# Designing a minibinder against a Rhizobium Knr4/Smi1-like domain-containing protein

The target is a Knr4/Smi1-like domain-containing protein from Rhizobium.

Target sequence: MTTLDAILRSGRVESFGKATSAALERLVNEHGVYLSQDYIHFLTRCNGLRTTFDFDGVKQLGLSMALADINTFYGVENGRDYADLLTIIPKMDASGRELLDFAPPIAVGGDFCTFVEITEGSRVGEIMYTDGEMYWGYFEEADTDWTNTPDALISTFIEHGFFMPIAPSFNALLEMYGKLV

Starting binder sequence: GLEYLEELNKILLDIVFDNKDKLYTEEDYEALEKKLMDAAKKFLARVKDKIDDTFKHQIINMAKMFIRVVRRR

The predicted pose of the binder on its target:
């Protein structure tokens, strides 16, 4: 039984069907957003999750507290506006839209604190936890030189605390989360 | 770098777990939040000469994240 199968059978999550190729293509065609193969594979199995969470599990297993904050894994055209990238990405403030080129969202916690997966540069696959007000709203580092390499941008965002490294890959994030449900 | 954040995560989790059943008033929450921030600042002081500057903000931001999650839960 895979980790994802165990999560889906746990009784602790709500799955939103399976993503269609057409929905994934609309994300690229309408917004220029490219997702990792690991996340796309997840989407073809369950197209997002609504989750519940246990404080004691995080403590007992020594996992990142950020996992406690997850309430939704995003999907694409899944019938849940709050969990649908095609609905939420258009609402992103223009000032931070270049983030979508190398750090698209994959999950969200409270106050829109957002988990992103790095898709460009030397840190491809890494999961970062971000300030949701800054990710989705006005991007306060407006002096950011978006012509810098993804690696330079990512290093700056880690240094300033906008990106907090959580997991080395999407599948590693799922393995950690699977231990909680 | 990540090993220091993992160590701090365990320290802050212990503080939250030791206090989570004692949070009745706003003053209780404020006291826990101070404990979390003080622990992060103490940790930073202990490791600041051993870590890259890129990780110094992460130590404080981890405490802020803990405070945020505690307030929401």
């Amino acid at each position: 039984m895979t980790t994802l199968d165990a999560i889906l059978r746990s009784g602790r999550v709500e799955s939103f069907g399976k993503a269609t190729s057409a929905a994934l293509e609309r994300l690229v065609n309408e917004h220029g957003v490219y997702l990792s193969q690991d996340y796309i594979h997840f989407l073809t199995r369950c197209n997002g999750l609504r989750t519940t969470f246990d404080f004691d599990g995080v403590k007992q297993l020594g996992l990142s507290m950020a996992l406690a904050d997850i309430n939704t894994f995003y999907g694409v055209e899944n019938g849940r506006d709050y969990a649908d990238l095609l609905t939420i990405i258009p609402k992103m403030d223009a000032s931070g839209r270049e983030l979508l080129d190398f750090a698209p969202p994959i999950a969200v916690g409270g106050d829109f604190c957002t988990f992103v997966e790095i898709t460009e540069g030397s840190r491809v696959g890494e999961i970062m936890y971000t300030d949701g007000e800054m990710y989705w709203g006005y991007f306060e580092e407006a002096d950011t030189d978006w012509t810098n390499t993804p690696d330079a941008l990512i290093s700056t965002f880690i240094e300033h605390g906008f990106f907090m490294p959580i997991a080395p890959s999407f599948n590693a994030l799922l393995e950690m989360y699977g231990k909680l449900v | 770098g990540l090993e220091y954040l993992e160590e701090l995560n365990k320290i802050l989790l212990d503080i939250v777990f030791d206090n989570k059943d004692k949070l009745y008033t706003e003053e209780d929450y404020e006291a826990l939040e101070k404990k979390l921030m003080d622990a992060a600042k103490k940790f930073l002081a202990r490791v600041k000469d051993k870590i890259d500057d890129t990780f110094k903000h992460q130590i404080i931001n981890m405490a802020k994240m803990f405070i945020r999650v505690v307030r929401r839960r």

All structures and binding effects here are model predictions, so experiments might show something different.

## 1. Met65Arg

Binder Met65, in helix 3, rests against the target's own Met65, along with its Ala66 and Tyr129. The predicted effect of Met65Arg on binding is sharply downward.

The mutant cannot be placed reliably on the target. The likely problem is that arginine brings a charge to a largely nonpolar patch, where shedding water is costly. The starting design remains the running best.

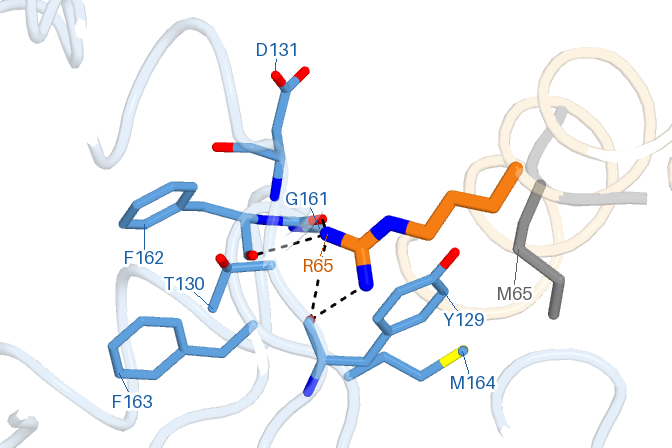
Met65Arg near target Tyr129, Asp131 and Met164, with the old side chain in gray, the new one in orange and target residues in blue. In every panel, a dashed line is a polar contact in that particular model; the description keeps to bonds found in a majority of the models.

## 2. Gln58Asp

Binder Gln58, also in helix 3, hydrogen-bonds to the backbone of target Ile158 and Phe163 and touches Gly161. Placed in the running best, Gln58Asp shifts predicted binding unfavorably.

No dependable binding mode emerges, and the substitution is dropped. Aspartate is shorter and cannot donate hydrogen bonds as the amide does, so it is probably a poor partner for this stretch of backbone.

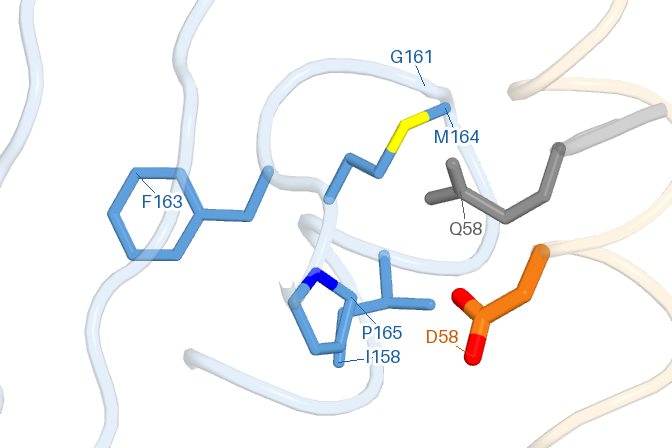
Gln58Asp with target Ile158, Gly161, Phe163, Met164 and Pro165.

## 3. Val16Ile

In helix 1, binder Val16 leans on the ring of target Phe55. Modelling Val16Ile suggests poorer binding.

The mutant's position on the target is uncertain, so no contacts explain the loss. Isoleucine adds only one carbon, which may mean there is little spare room here. Valine stays.

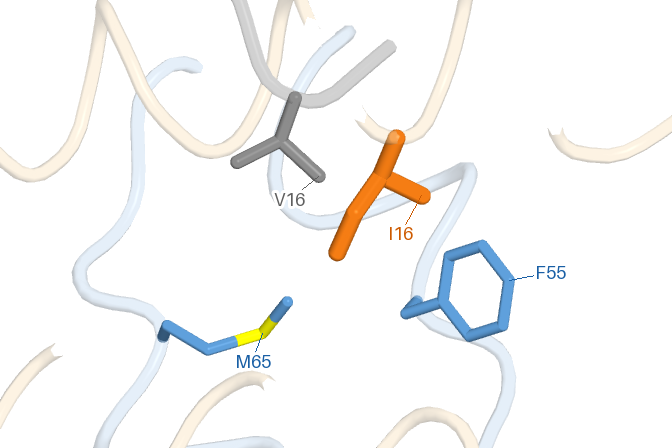
Val16Ile beside target Phe55 and Met65.

## 4. Val69Ile and Arg72Lys

Both positions are in binder helix 3. Val69 touches target Met65 and Asp69, while Arg72 lies against Gly110 and forms a salt bridge with Asp111. Introduced together, the substitutions give a predicted affinity that is roughly conserved.

Ile69 keeps valine's partners and also reaches target Phe55. Lys72 still touches Gly110 but trades Asp111 for Asp69, making a salt bridge and a backbone hydrogen bond there. Elsewhere, binder Met65 gains target Met164, and binder Leu2 loses target Pro165. Gains and losses may cancel, and the pair is not kept.

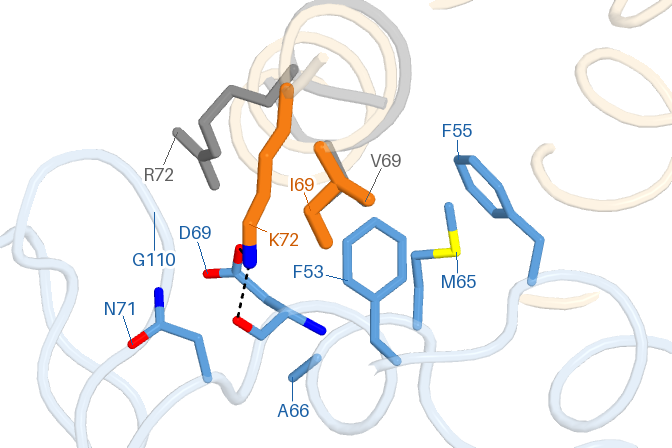
Val69Ile and Arg72Lys with target Phe55, Met65, Asp69 and Gly110.

## 5. Val69Phe

Here binder Val69, the neighbor of target Met65 and Asp69, becomes aromatic. Compared with the running best, Val69Phe is expected to produce much looser binding.

The model finds no convincing placement. Since isoleucine was accommodated in mutant 4, the size and rigidity of the ring are the likely trouble. The running best is unchanged.

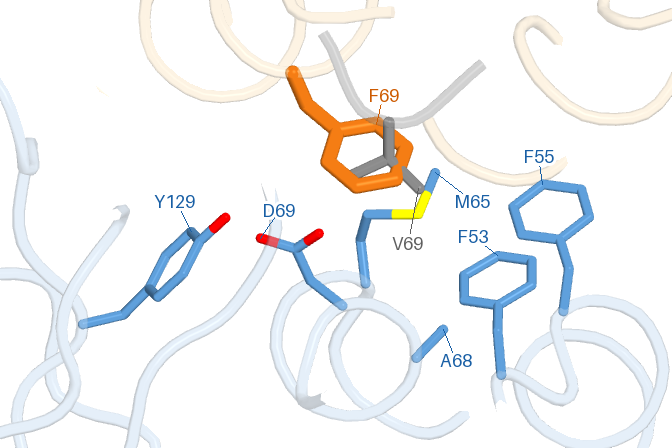
Val69Phe among target Phe53, Phe55, Met65, Ala68, Asp69 and Tyr129.

## 6. Arg68Ala and Arg72Pro

Binder Arg68 touches target Cys113, and Arg72, a turn further along helix 3, contacts Gly110 and pairs with Asp111. With Arg68Ala and Arg72Pro, computed binding heads steeply downward.

The complex is too uncertain to read contacts from. The mutant removes positive charge near an acidic part of the target, and proline may also distort the end of the helix. Either substitution could be responsible, and neither is kept.

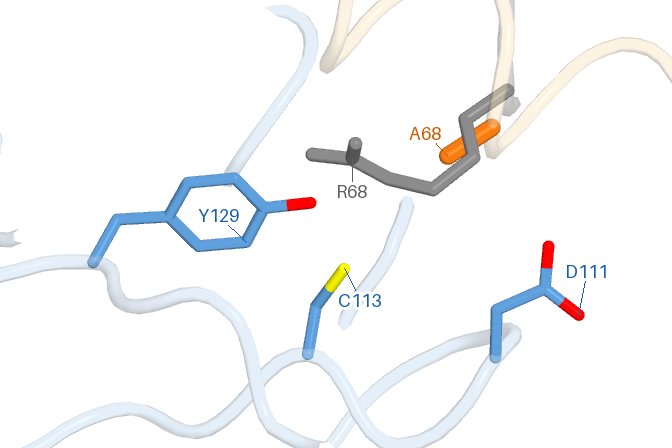
Arg68Ala with target Asp111, Cys113 and Tyr129.

## 7. Asp14Ala

Binder Asp14, in helix 1, forms a salt bridge with target Lys59. In the running best, Asp14Ala moves predicted binding in an unfavorable direction.

The mutant has no well-defined position on the target. Alanine suits helices, so the missing charge pair is a more plausible cause than damage to the fold. Aspartate is retained.

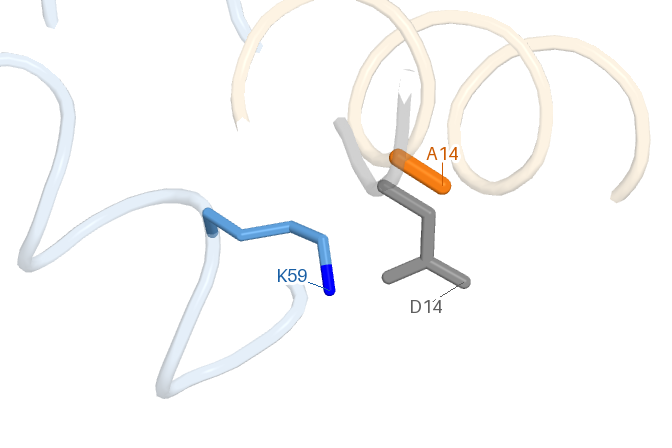
Asp14Ala opposite target Lys59.

## 8. Val16Lys

This mutant replaces binder Val16, which contacts target Phe55, with a long, charged residue. The calculation for Val16Lys suggests far poorer binding.

No trustworthy complex results, and valine stays. Taken with Val16Ile, this hints at a snug nonpolar site, where extra size costs something and extra size with charge costs more.

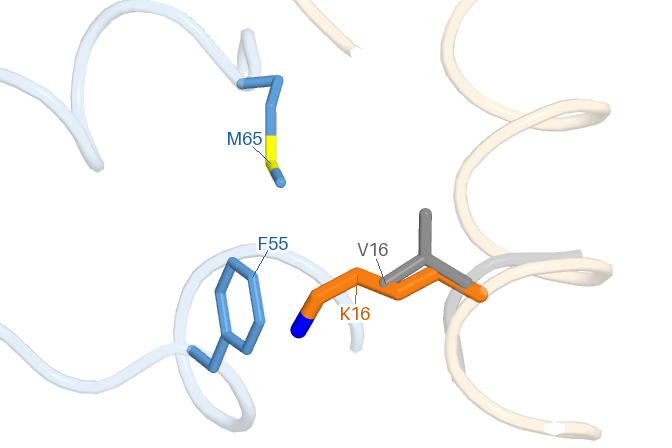
Val16Lys, laid onto the earlier design's pose, with target Phe55 and Met65.

## 9. Val69Ile

Binder Val69, against target Met65 and Asp69, now changes to isoleucine with Arg72 left in place. On its own, Val69Ile gives an improved predicted affinity and becomes the running best.

Ile69 keeps target Met65 and touches Tyr129 instead of Asp69. Further up the helix, binder His57 meets target Glu159, Gln58 settles against Ile158, and Asn61 hydrogen-bonds to the Glu159 backbone. Binder Leu2 loses target Pro165.

A slightly larger aliphatic side chain seems to fill this site better, whereas phenylalanine overshoots. The comparison also suggests that Arg72Lys offset the benefit in mutant 4.

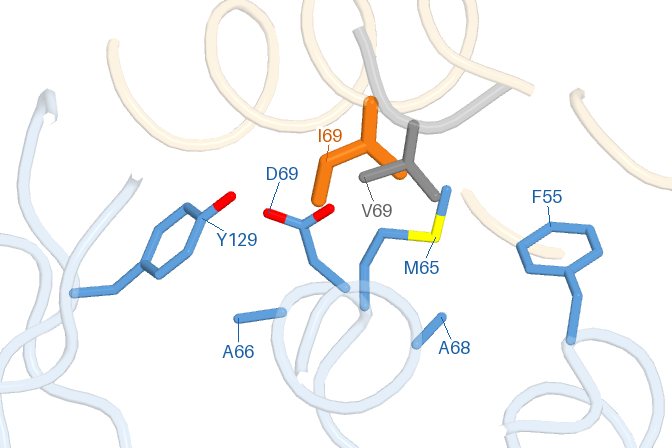
Val69Ile with target Phe55, Met65, Asp69 and Tyr129.

## 10. Gly1Pro and Gln58Arg

Gly1, at the binder's N-terminus, has no lasting contact with the target, while Gln58 now rests on target Ile158. Compared with the running best, Gly1Pro with Gln58Arg produces tighter modelled binding, and both are carried forward.

Pro1 also stays clear of the target. Arg58 touches target Ile158 and Pro165, although its charge lies close to the like charge of target Arg123. Binder Lys10 gains target Gly62, binder Met65 gains Met164, and binder Arg73 loses a hydrogen bond to the Ala68 backbone. Arginine's long aliphatic stem may help, but the two substitutions are not tested apart, so neither can take the credit.

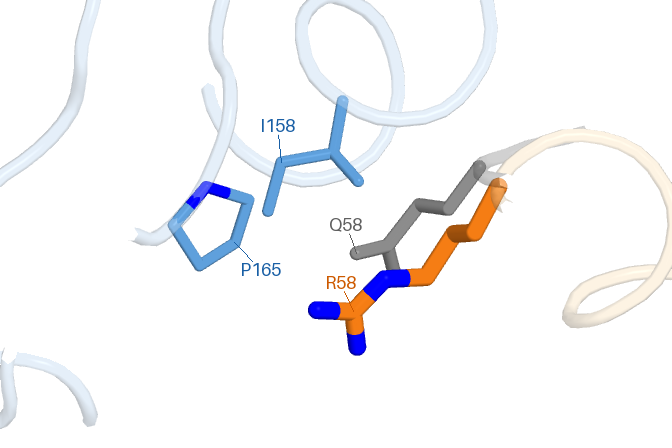
Gln58Arg with target Ile158 and Pro165.

## 11. Arg58Met

Binder Arg58 lies across target Ile158 and Pro165, near Arg123. The predicted direction of change for Arg58Met is essentially none.

Methionine keeps the Ile158 and Pro165 contacts and removes the like-charge pairing. In this arrangement, a long side chain seems to matter more than a positive charge, which also fits the loss with short, acidic aspartate. Arg58 stays.

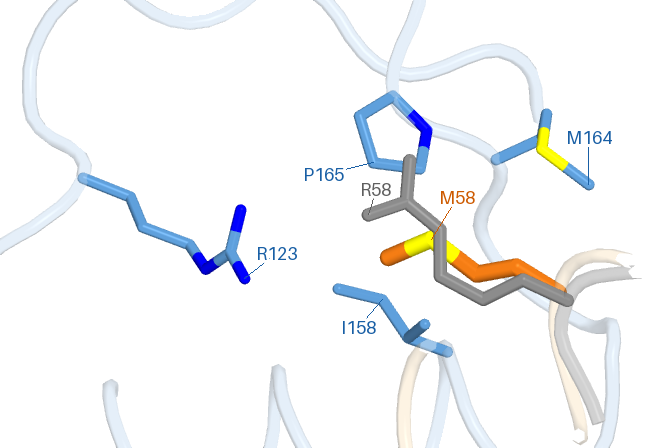
Arg58Met with target Arg123, Ile158, Met164 and Pro165.

## 12. Asn9His and Phe66Ile

Binder Asn9, in helix 1, hydrogen-bonds to the backbone of target Gly62, Leu63 and Met65. Binder Phe66, in helix 3, presses on that same methionine. Placed in the running best, Asn9His and Phe66Ile shift predicted binding very unfavorably.

The binder no longer docks in a credible way, and both are discarded. Histidine may not reproduce the amide's hydrogen-bond geometry, and isoleucine may leave a gap where the ring was. Their shares of the loss cannot be separated.

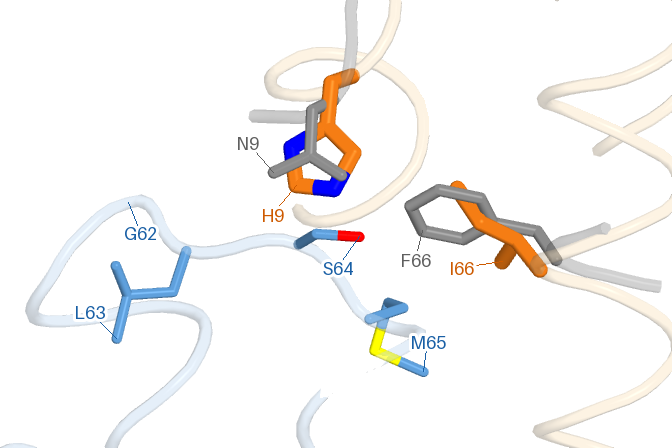
Asn9His and Phe66Ile with target Gly62, Leu63, Ser64 and Met65.

## 13. Asp14Tyr

Binder Asp14, the salt-bridge partner of target Lys59, is swapped for an aromatic residue. Modelling Asp14Tyr suggests much poorer binding.

The placement is unreliable, and aspartate stays. Both alanine and tyrosine remove the charge pair, and tyrosine's bulk may account for its larger penalty.

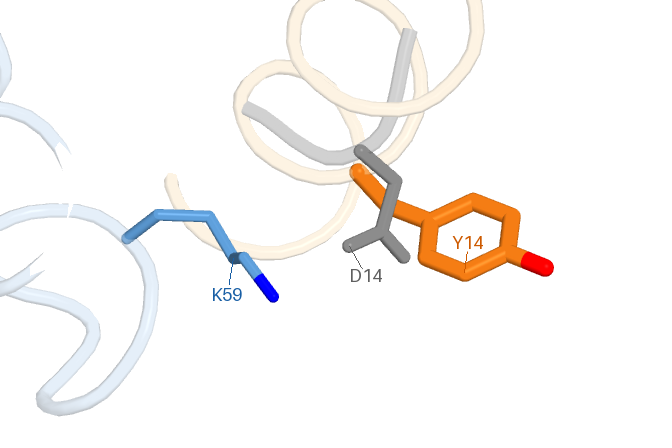
Asp14Tyr opposite target Lys59.

## 14. Asp52Thr

Binder Asp52 sits in the loop before helix 3 and makes no persistent target contact. Introduced into the binder, Asp52Thr gives a greatly improved predicted affinity, making this the running best.

The binder shifts on the target, and Thr52 meets target Glu159 and His160. Binder Thr54 and Phe55 also gain His160, and binder Leu5 reaches target Met164. In exchange, binder Lys10 and Leu13 leave target Gly62, and His57 leaves Glu159.

Aspartate was plausibly repelled by Glu159, and a small neutral residue lets the loop approach. A position outside the contact surface can thus influence how the whole binder sits.

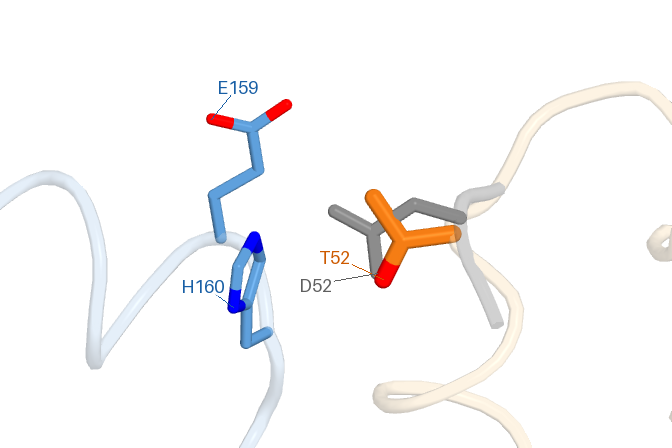
Asp52Thr with target Glu159 and His160, the old binder laid onto the new pose.

## 15. Met65Ile

Binder Met65 now touches target Met65, Ala66, Asp69 and Tyr129. Relative to the running best, Met65Ile is computed to produce far looser binding and is not kept.

Ile65 loses Ala66 but holds the other partners. Binder Asn9 loses its hydrogen bonds to the backbone of target Leu63 and Met65, and binder Leu13 leaves target Val58. New contacts do not compensate: binder Thr52 hydrogen-bonds to the His160 backbone, and Thr54 bonds to Glu141 and touches Phe162.

The shorter, branched side chain probably seats the binder differently, at the expense of helix 1. Together with Met65Arg, this suggests a site that needs both flexible reach and nonpolar character.

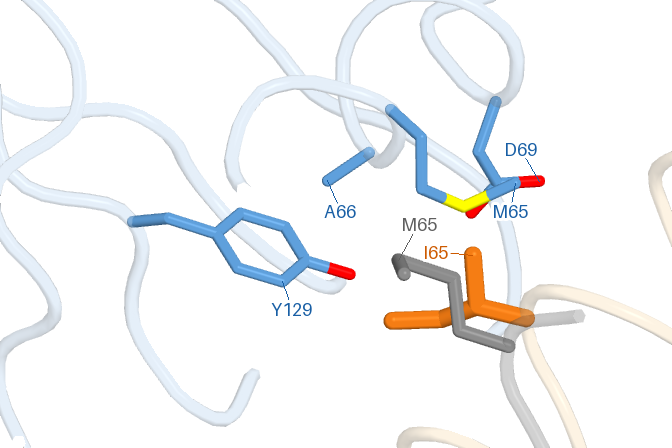
Met65Ile with target Met65, Ala66, Asp69 and Tyr129.

## 16. Arg73Ile

Arg73, the binder's C-terminal residue, lies against target Phe55 and forms a salt bridge with Asp56. For Arg73Ile, the predicted direction of binding is downward.

Ile73 retains Phe55 but cannot pair with Asp56, which is the likely cost. Elsewhere, binder His57 gains target Met134, while Arg58 touches Asp131 and hydrogen-bonds to the Phe162 backbone. These gains appear insufficient, and arginine stays.

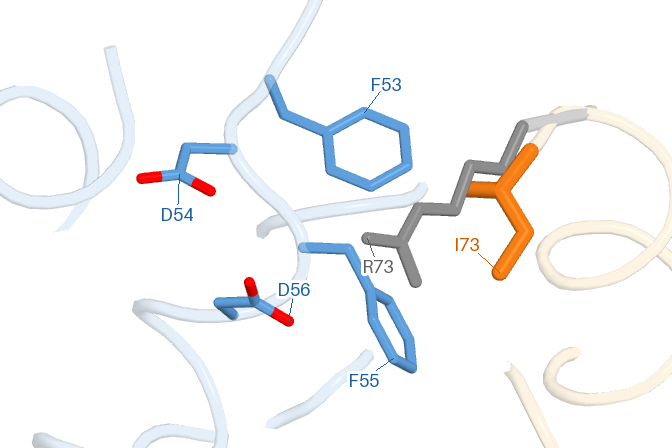
Arg73Ile with target Phe53, Asp54, Phe55 and Asp56.

## The resulting design and what the target wants

The overall best is mutant 14, which carries Gly1Pro, Asp52Thr, Gln58Arg and Val69Ile. It is predicted to bind far better than the starting design, with a confidently modelled interface.

Final binder sequence: PLEYLEELNKILLDIVFDNKDKLYTEEDYEALEKKLMDAAKKFLARVKDKITDTFKHRIINMAKMFIRIVRRR

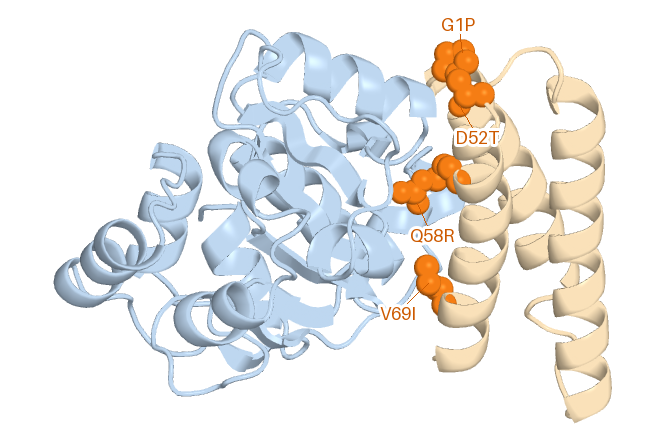
The whole final complex, with the target in pale blue, the binder in pale orange and side chains that differ from the start as orange spheres.

The predictions favor a closely fitted nonpolar center over target Phe55, Met65, Ala66 and Tyr129. On the binder, that means a small valine at 16, a flexible methionine at 65 and an isoleucine at 69. Phe66 and the backbone-binding amide of Asn9 look worth keeping, though they were only changed together.

Around this center, the predictions favor complementary charges. Binder Asp14 pairs with target Lys59, and binder Lys20 and Arg73 pair with Asp56. In the final model, binder Arg68 bridges target Asp69 and Asp111, and Arg72 also pairs with Asp69.

Near target Glu159 and His160, a small neutral residue such as threonine is favored at binder position 52. Position 58 appears to suit a long side chain. Methionine matched arginine before the binder shifted, and in the final model Arg58 hydrogen-bonds to the backbone of target Tyr129 and Gly161.

The predictions argue against positive charge at binder positions 16 and 65, extra bulk at 16, isoleucine at 65, an aromatic ring at 69, aspartate at 52 or 58, and giving up the salt bridges at 14 and 73.